Scientist: The target is a DUF985 domain-containing protein, possibly just one domain of it, and the binder is a 66-residue minibinder.

Target sequence: MTQDRSGTGNSAVALIEQLRLQPHPEGGWYRETWRAGTQPGTGGERAAGTAILFLLRAGESSHWHRVDAEELWIWQAGDPLELRLAESDYAEVTSLRLGADVAQGEAPQGVVPTGHWQATRPLTPDEGAHGWSLVSCVVVPGFDFAGFELAPPGWEPGQDTSGQGTSEKGTPGQE

Starting binder: NGQERRLKKFARFLRKWERELEELEKKGSKLAKEWYELKLKYYKMFLEMYKEEKAQYEKDMAAANQ

Where do they meet?

Colleague: Two binder helices lie against target strands and loops that present Phe143, Phe145, Phe148 and Leu150, along with Pro25, Pro153 and the acidic Glu26, Glu45 and Asp144. The structures and the effect of every substitution are inferred by computation, not measured.

Scientist: Consider binder Leu31 to Thr, in the second helix. Does it raise, lower or preserve binding?

Colleague: It is predicted to preserve it. Leu31 only grazes target Pro153 and Thr makes no lasting contact, so there seems little to lose. The start remains the working design, which each new design builds on and is compared with.

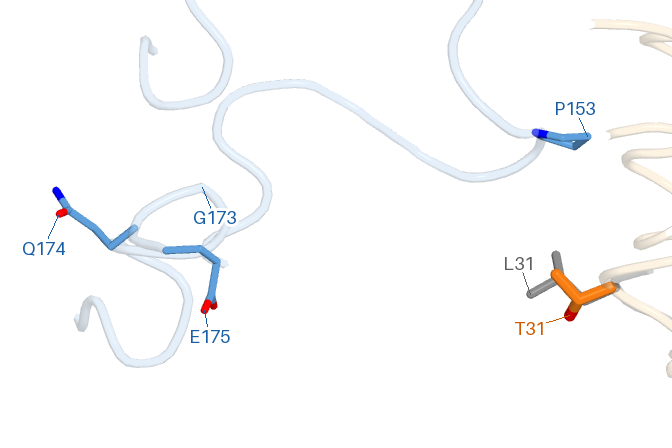
Leu31 to Thr near target Pro153, with the old side chain gray, the new one orange and target residues blue. Each close-up shows one of several predicted models, with close polar atoms joined by dashes; some don't hold up in repeat predictions, and the text doesn't count them.

Scientist: Should Phe46 to Tyr, in the same helix, bind worse than the working design?

Colleague: Yes, far worse by prediction, so Phe stays. Phe46 nestles among target Phe143, Phe145 and Phe148. Tyr loses Phe143, as does binder Met49, although binder Trp17 gains Phe148. The added hydroxyl probably fits poorly in this greasy cluster.

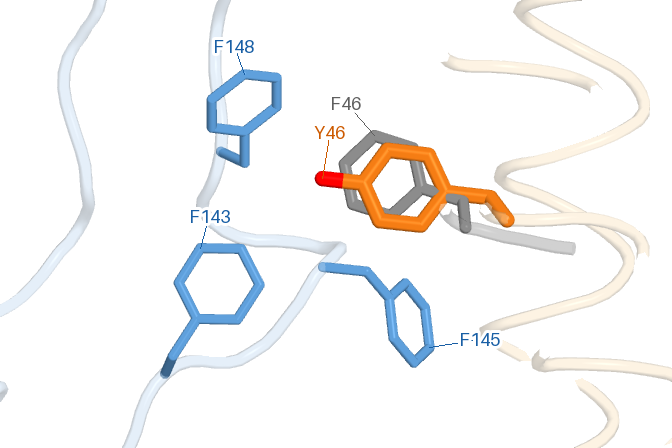
Phe46 to Tyr with target Phe143, Phe145 and Phe148.

Scientist: If Tyr42, a turn earlier, were changed to Phe, would binding suffer?

Colleague: No, it should improve, and this becomes the working design. Tyr42 touches target Pro25, Glu26, Phe148 and Leu150, with a hydrogen bond to Glu26. Phe gives up that bond, keeps those neighbours and adds target His24, while binder Trp17 reaches Phe148. Perhaps the bond does not repay the cost of taking a hydroxyl out of water.

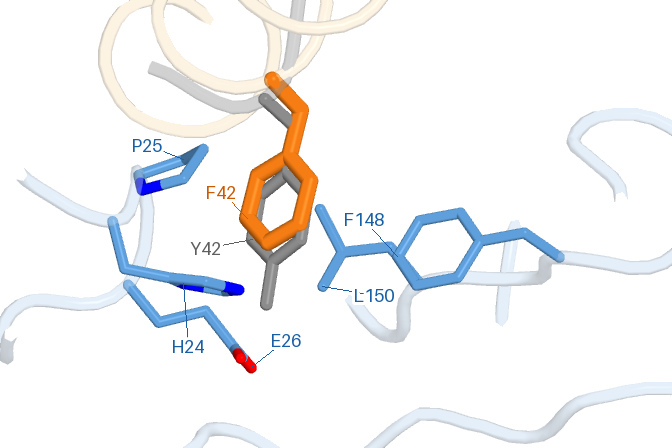
Tyr42 to Phe with target His24, Pro25, Glu26, Phe148 and Leu150.

Scientist: Is binding gained or reduced with Gln3 to Arg, early in the first helix?

Colleague: Neither; predicted binding is about the same, and Gln stays. Gln3 has no stable partner. Arg reaches target Glu45, but that peripheral contact appears to add little.

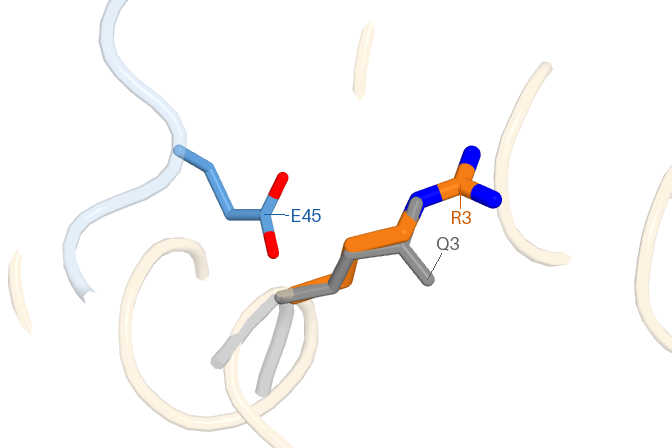
Gln3 to Arg with target Glu45.

Scientist: Tell me plainly whether Glu34 to Arg, in the second helix, helps or harms.

Colleague: Neither, as modelled, so it is not kept. Glu34 brushes target Pro153 and Arg rests against it more fully. Proline offers no charge to pair with, which may explain the indifference to a charge reversal.

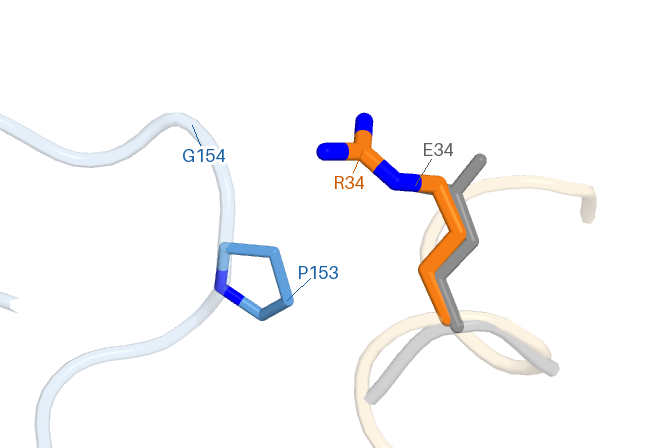
Glu34 to Arg with target Pro153 and Gly154.

Scientist: Do Lys9 to Ala and Leu24 to Gly, both in the first helix, push affinity up or down?

Colleague: Down, in the prediction, and both are dropped. Lys9 lies against target Phe145, which Ala hardly reaches. Position 24 has no steady target contact either way, but glycine can weaken a helix. Binder Trp17 also loses target Phe148, while binder Leu38 gains target Glu26. Either substitution could be responsible.

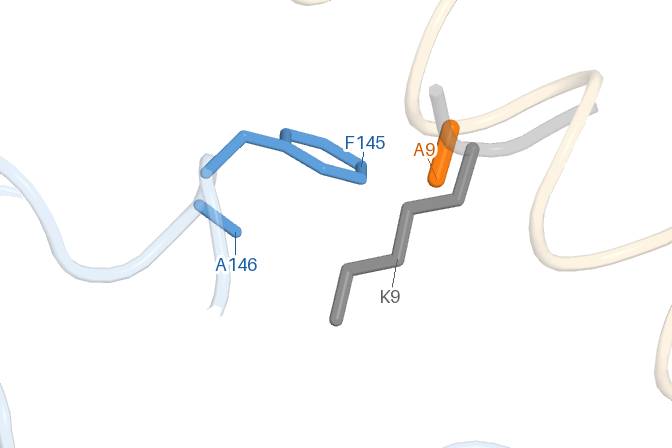
Lys9 to Ala with target Phe145 and Ala146.

Scientist: Consider Phe13 to Trp in the first helix, together with Glu34 to Asp. Is binding raised, lowered or preserved?

Colleague: Raised, the prediction says, and both enter the working design. Trp13 meets target Phe145 as Phe did, with a broader ring, and Asp34 sits more firmly against target Pro153 than Glu did. These modest differences don't reveal which substitution matters.

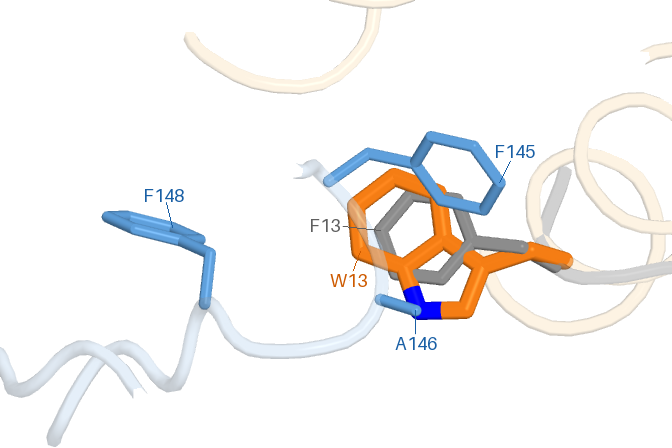
Phe13 to Trp with target Phe145, Ala146 and Phe148.

Scientist: Should Phe10 to Gln, also in the first helix, bind worse than that?

Colleague: No, it is expected to bind better, and it is carried forward. Phe10 leans on target Phe145; Gln keeps that contact and adds a hydrogen bond to target Asp144. Binder Leu14 and Met49 now reach Phe145, and Trp17 reaches target Leu150. Meanwhile binder Arg6 and Lys9 leave Phe145, and Asp34 leaves target Pro153. An amide seems well suited to this boundary between an acid and a ring, though the repacking may contribute too.

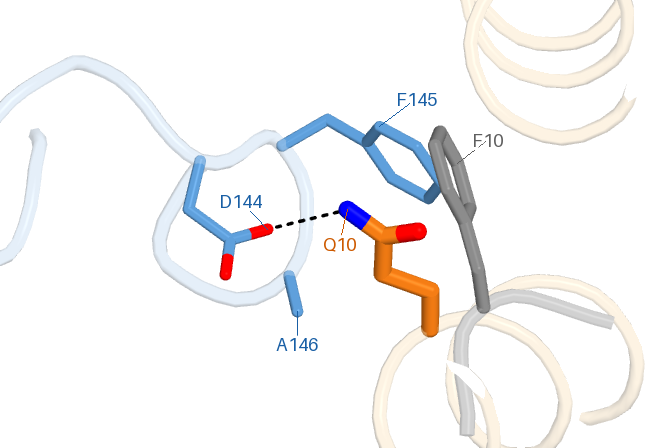
Phe10 to Gln with target Asp144, Phe145 and Ala146.

Scientist: If that Gln10 were changed to Glu, would binding suffer?

Colleague: Yes, predicted binding suffers, so Gln stays. Glu has nearly the same shape and still touches target Phe145, but it replaces the hydrogen bond with a negative charge beside target Asp144. Repulsion and the lost bond are the likely causes.

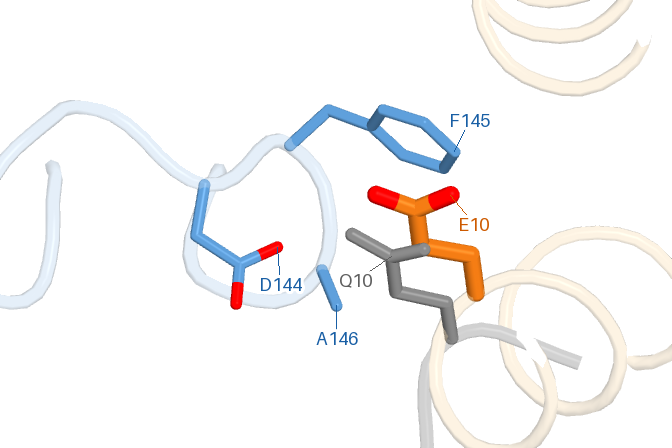
Gln10 to Glu with target Asp144, Phe145 and Ala146.

Scientist: On the current working design, is binding gained or reduced with Gln3 to Arg?

Colleague: Neither; again the prediction hardly moves, and Gln stays. Gln3 now skims target Glu45 and Arg makes fuller contact, but opposite charges near the rim, probably exposed to water, need not strengthen an interface.

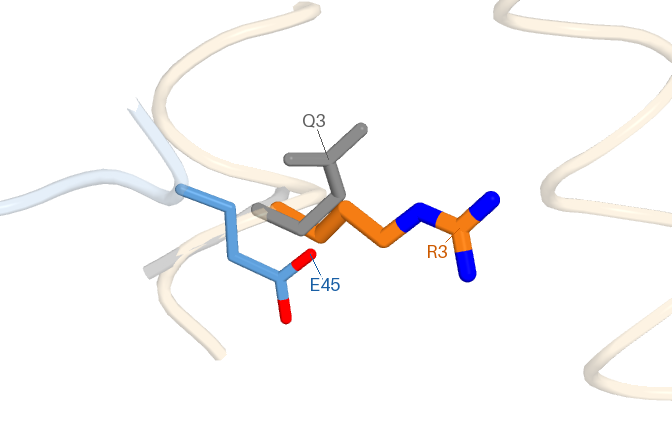
Gln3 to Arg with target Glu45.

Scientist: Do Trp35 to Tyr and Tyr50 to Met, both in the second helix, help or harm?

Colleague: They are predicted to harm it greatly, and neither is kept. Trp35 spans target Leu150, Ala151, Pro152 and Pro153, while Tyr50 touches target Phe145. The variant cannot be placed reliably on the target, so its contacts are unknown. Smaller side chains may cover these surfaces poorly, but the blame can't be divided.

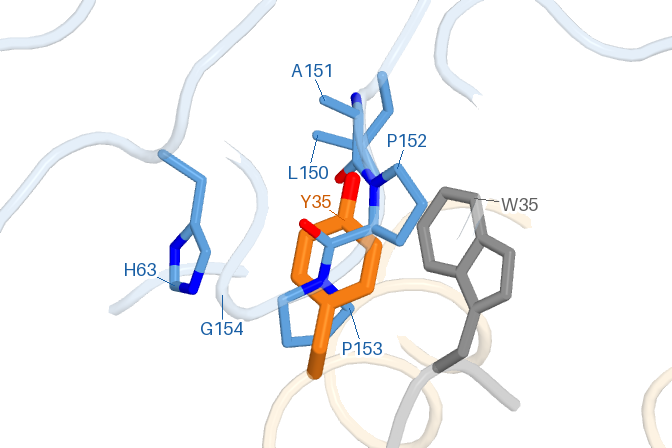
Trp35 to Tyr, laid onto the earlier design's pose, with target His63 and Leu150 through Gly154.

Scientist: Would Lys16 to Tyr with Trp17 to Phe, in the first helix, move affinity up or down?

Colleague: Far down, as computed, so both are discarded. Lys16 has no lasting target contact, whereas Trp17 lies against target Phe148 and Leu150. Again no trustworthy arrangement emerges. Shrinking the contacting ring is a plausible cause, though Tyr16 cannot be cleared.

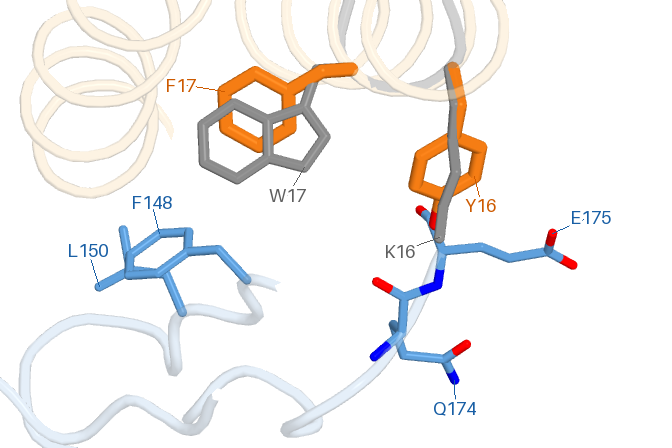
Trp17 to Phe and Lys16 to Tyr, laid onto the earlier design's pose, with target Phe148, Leu150, Gln174 and Glu175.

Scientist: Consider Lys9 to Arg with Phe46 to Gln. Do they raise, lower or preserve binding?

Colleague: They lower predicted binding sharply, and neither survives. Lys9 touches target Ala146; Arg instead forms a salt bridge with target Glu45. Gln46 keeps target Phe145 but loses Phe143 and Phe148. Binder Gln10 also loses its hydrogen bond to target Asp144, and binder Leu14 and Tyr50 come away from Phe145. I suspect the polar amide in the aromatic cluster, given the result with Tyr46, but this pair doesn't isolate it.

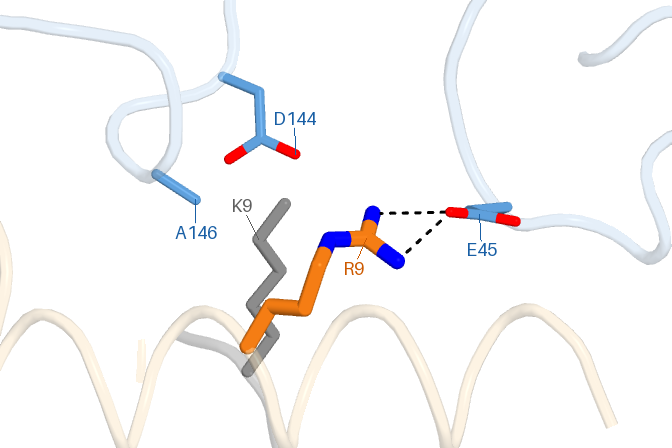
Lys9 to Arg with target Glu45, Asp144 and Ala146.

Scientist: Should Trp17 to Met with Trp35 to Met bind worse than the working design?

Colleague: Yes, worse in the prediction, so both tryptophans stay. Met17 has no steady contact where Trp met target Phe148 and Leu150. Met35 keeps target Pro152 and Pro153 but loses Leu150 and Ala151, and binder Leu38 loses Pro153. Methionine is hydrophobic but probably too narrow to replace a broad ring at one or both positions.

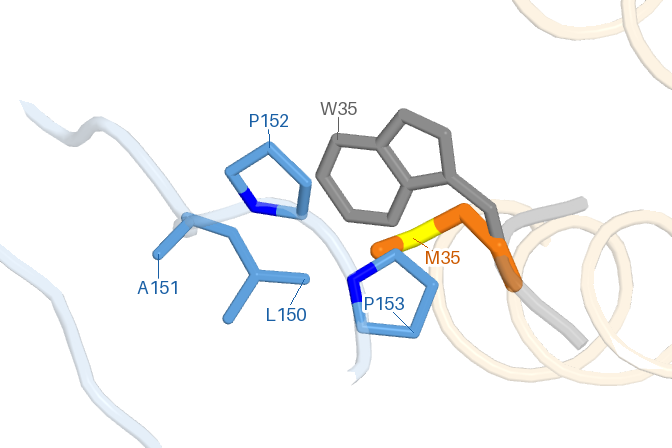
Trp35 to Met with target Leu150, Ala151, Pro152 and Pro153.

Scientist: If Phe46 were changed to Ile, would binding suffer?

Colleague: Yes, it is expected to suffer badly, and Phe stays. Ile keeps target Phe145 and Phe148 but misses Phe143. Binder Leu38 loses target His63, and a new hydrogen bond from binder Trp13 to the Phe145 backbone does not compensate. Tyr, Gln and Ile all lose Phe143, suggesting that this spot needs phenylalanine's shape as well as its nonpolar character.

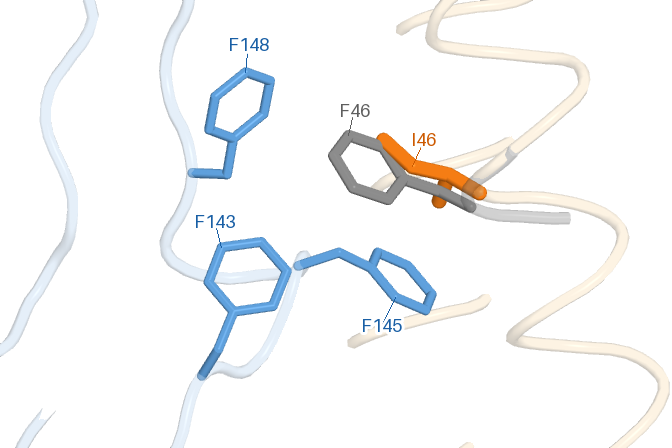
Phe46 to Ile with target Phe143, Phe145 and Phe148.

Scientist: Is binding gained or reduced with Trp13 to Met?

Colleague: Neither; the modelled binding holds steady, and Trp is retained. Met touches target Phe145 and Ala146 just as Trp does, and binder Met49 gains target Phe143. Here a flexible nonpolar chain seems able to stand in for a ring.

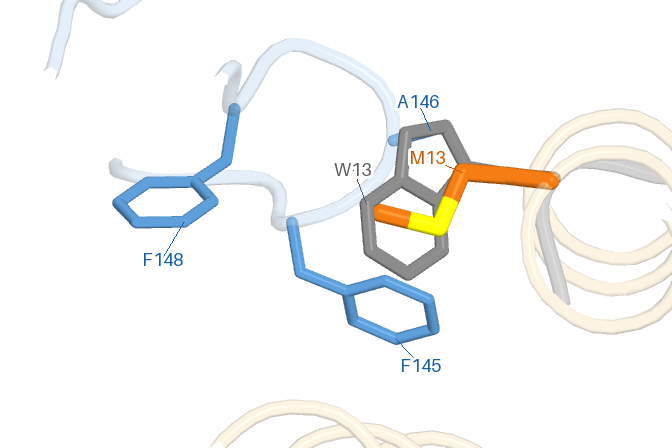
Trp13 to Met with target Phe145, Ala146 and Phe148.

Scientist: Tell me plainly whether Trp35 to Ala helps or harms.

Colleague: It harms predicted binding severely and is not kept. A methyl group replaces the ring covering target Leu150 through Pro153, and the binder no longer has a dependable placement. As a lone substitution, it shows that Trp35 itself matters to the prediction, probably as an anchor on that stretch.

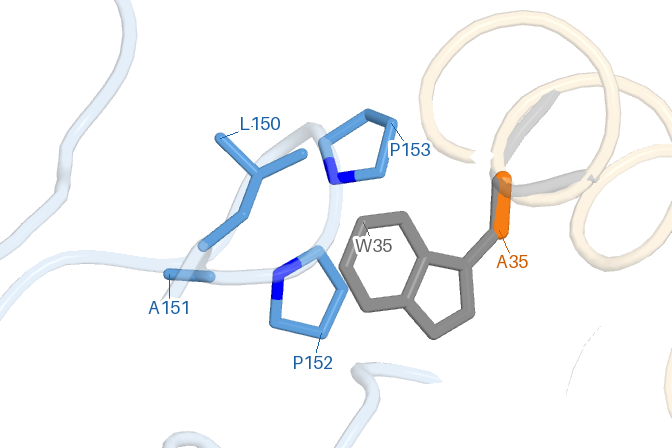
Trp35 to Ala, laid onto the earlier design's pose, with target Leu150, Ala151, Pro152 and Pro153.

Scientist: Which design comes out best overall?

Colleague: The one carrying Phe10 to Gln, Phe13 to Trp, Glu34 to Asp and Tyr42 to Phe. It is predicted to bind far better than the start, with a confidently modelled interface.

Its sequence is: NGQERRLKKQARWLRKWERELEELEKKGSKLAKDWYELKLKFYKMFLEMYKEEKAQYEKDMAAANQ

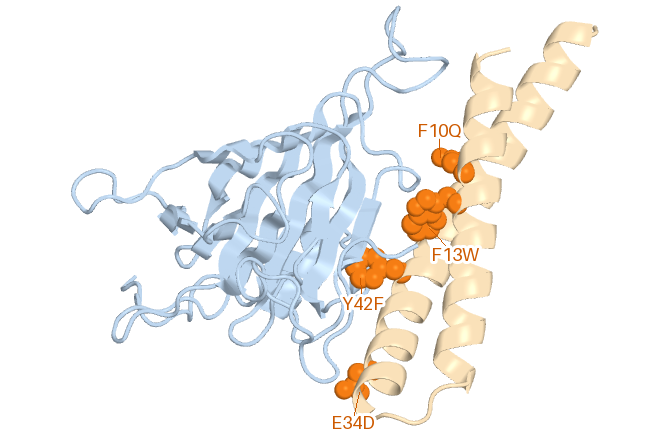
The final complex, with the target pale blue, the binder pale orange and side chains that differ from the start as orange spheres.

Scientist: What does this target want from a binder?

Colleague: The predictions favor a well-fitted nonpolar core. That means binder Phe46 among target Phe143, Phe145 and Phe148, binder Trp35 across target Leu150 to Pro153, and binder Phe42, without a hydroxyl, between target Pro25 and Leu150. Binder Trp17 against target Phe148 and Leu150 also looks worth keeping, though it is only ever changed in pairs. Binder position 13 accepts Trp or Met, and position 10 favors a neutral amide that can hydrogen-bond to target Asp144.

They disfavor a negative charge at binder position 10, stripping the ring from 35, and polar or branched replacements at 46. Arginine at the rim, at 3 or 34, brings extra contact but no predicted gain.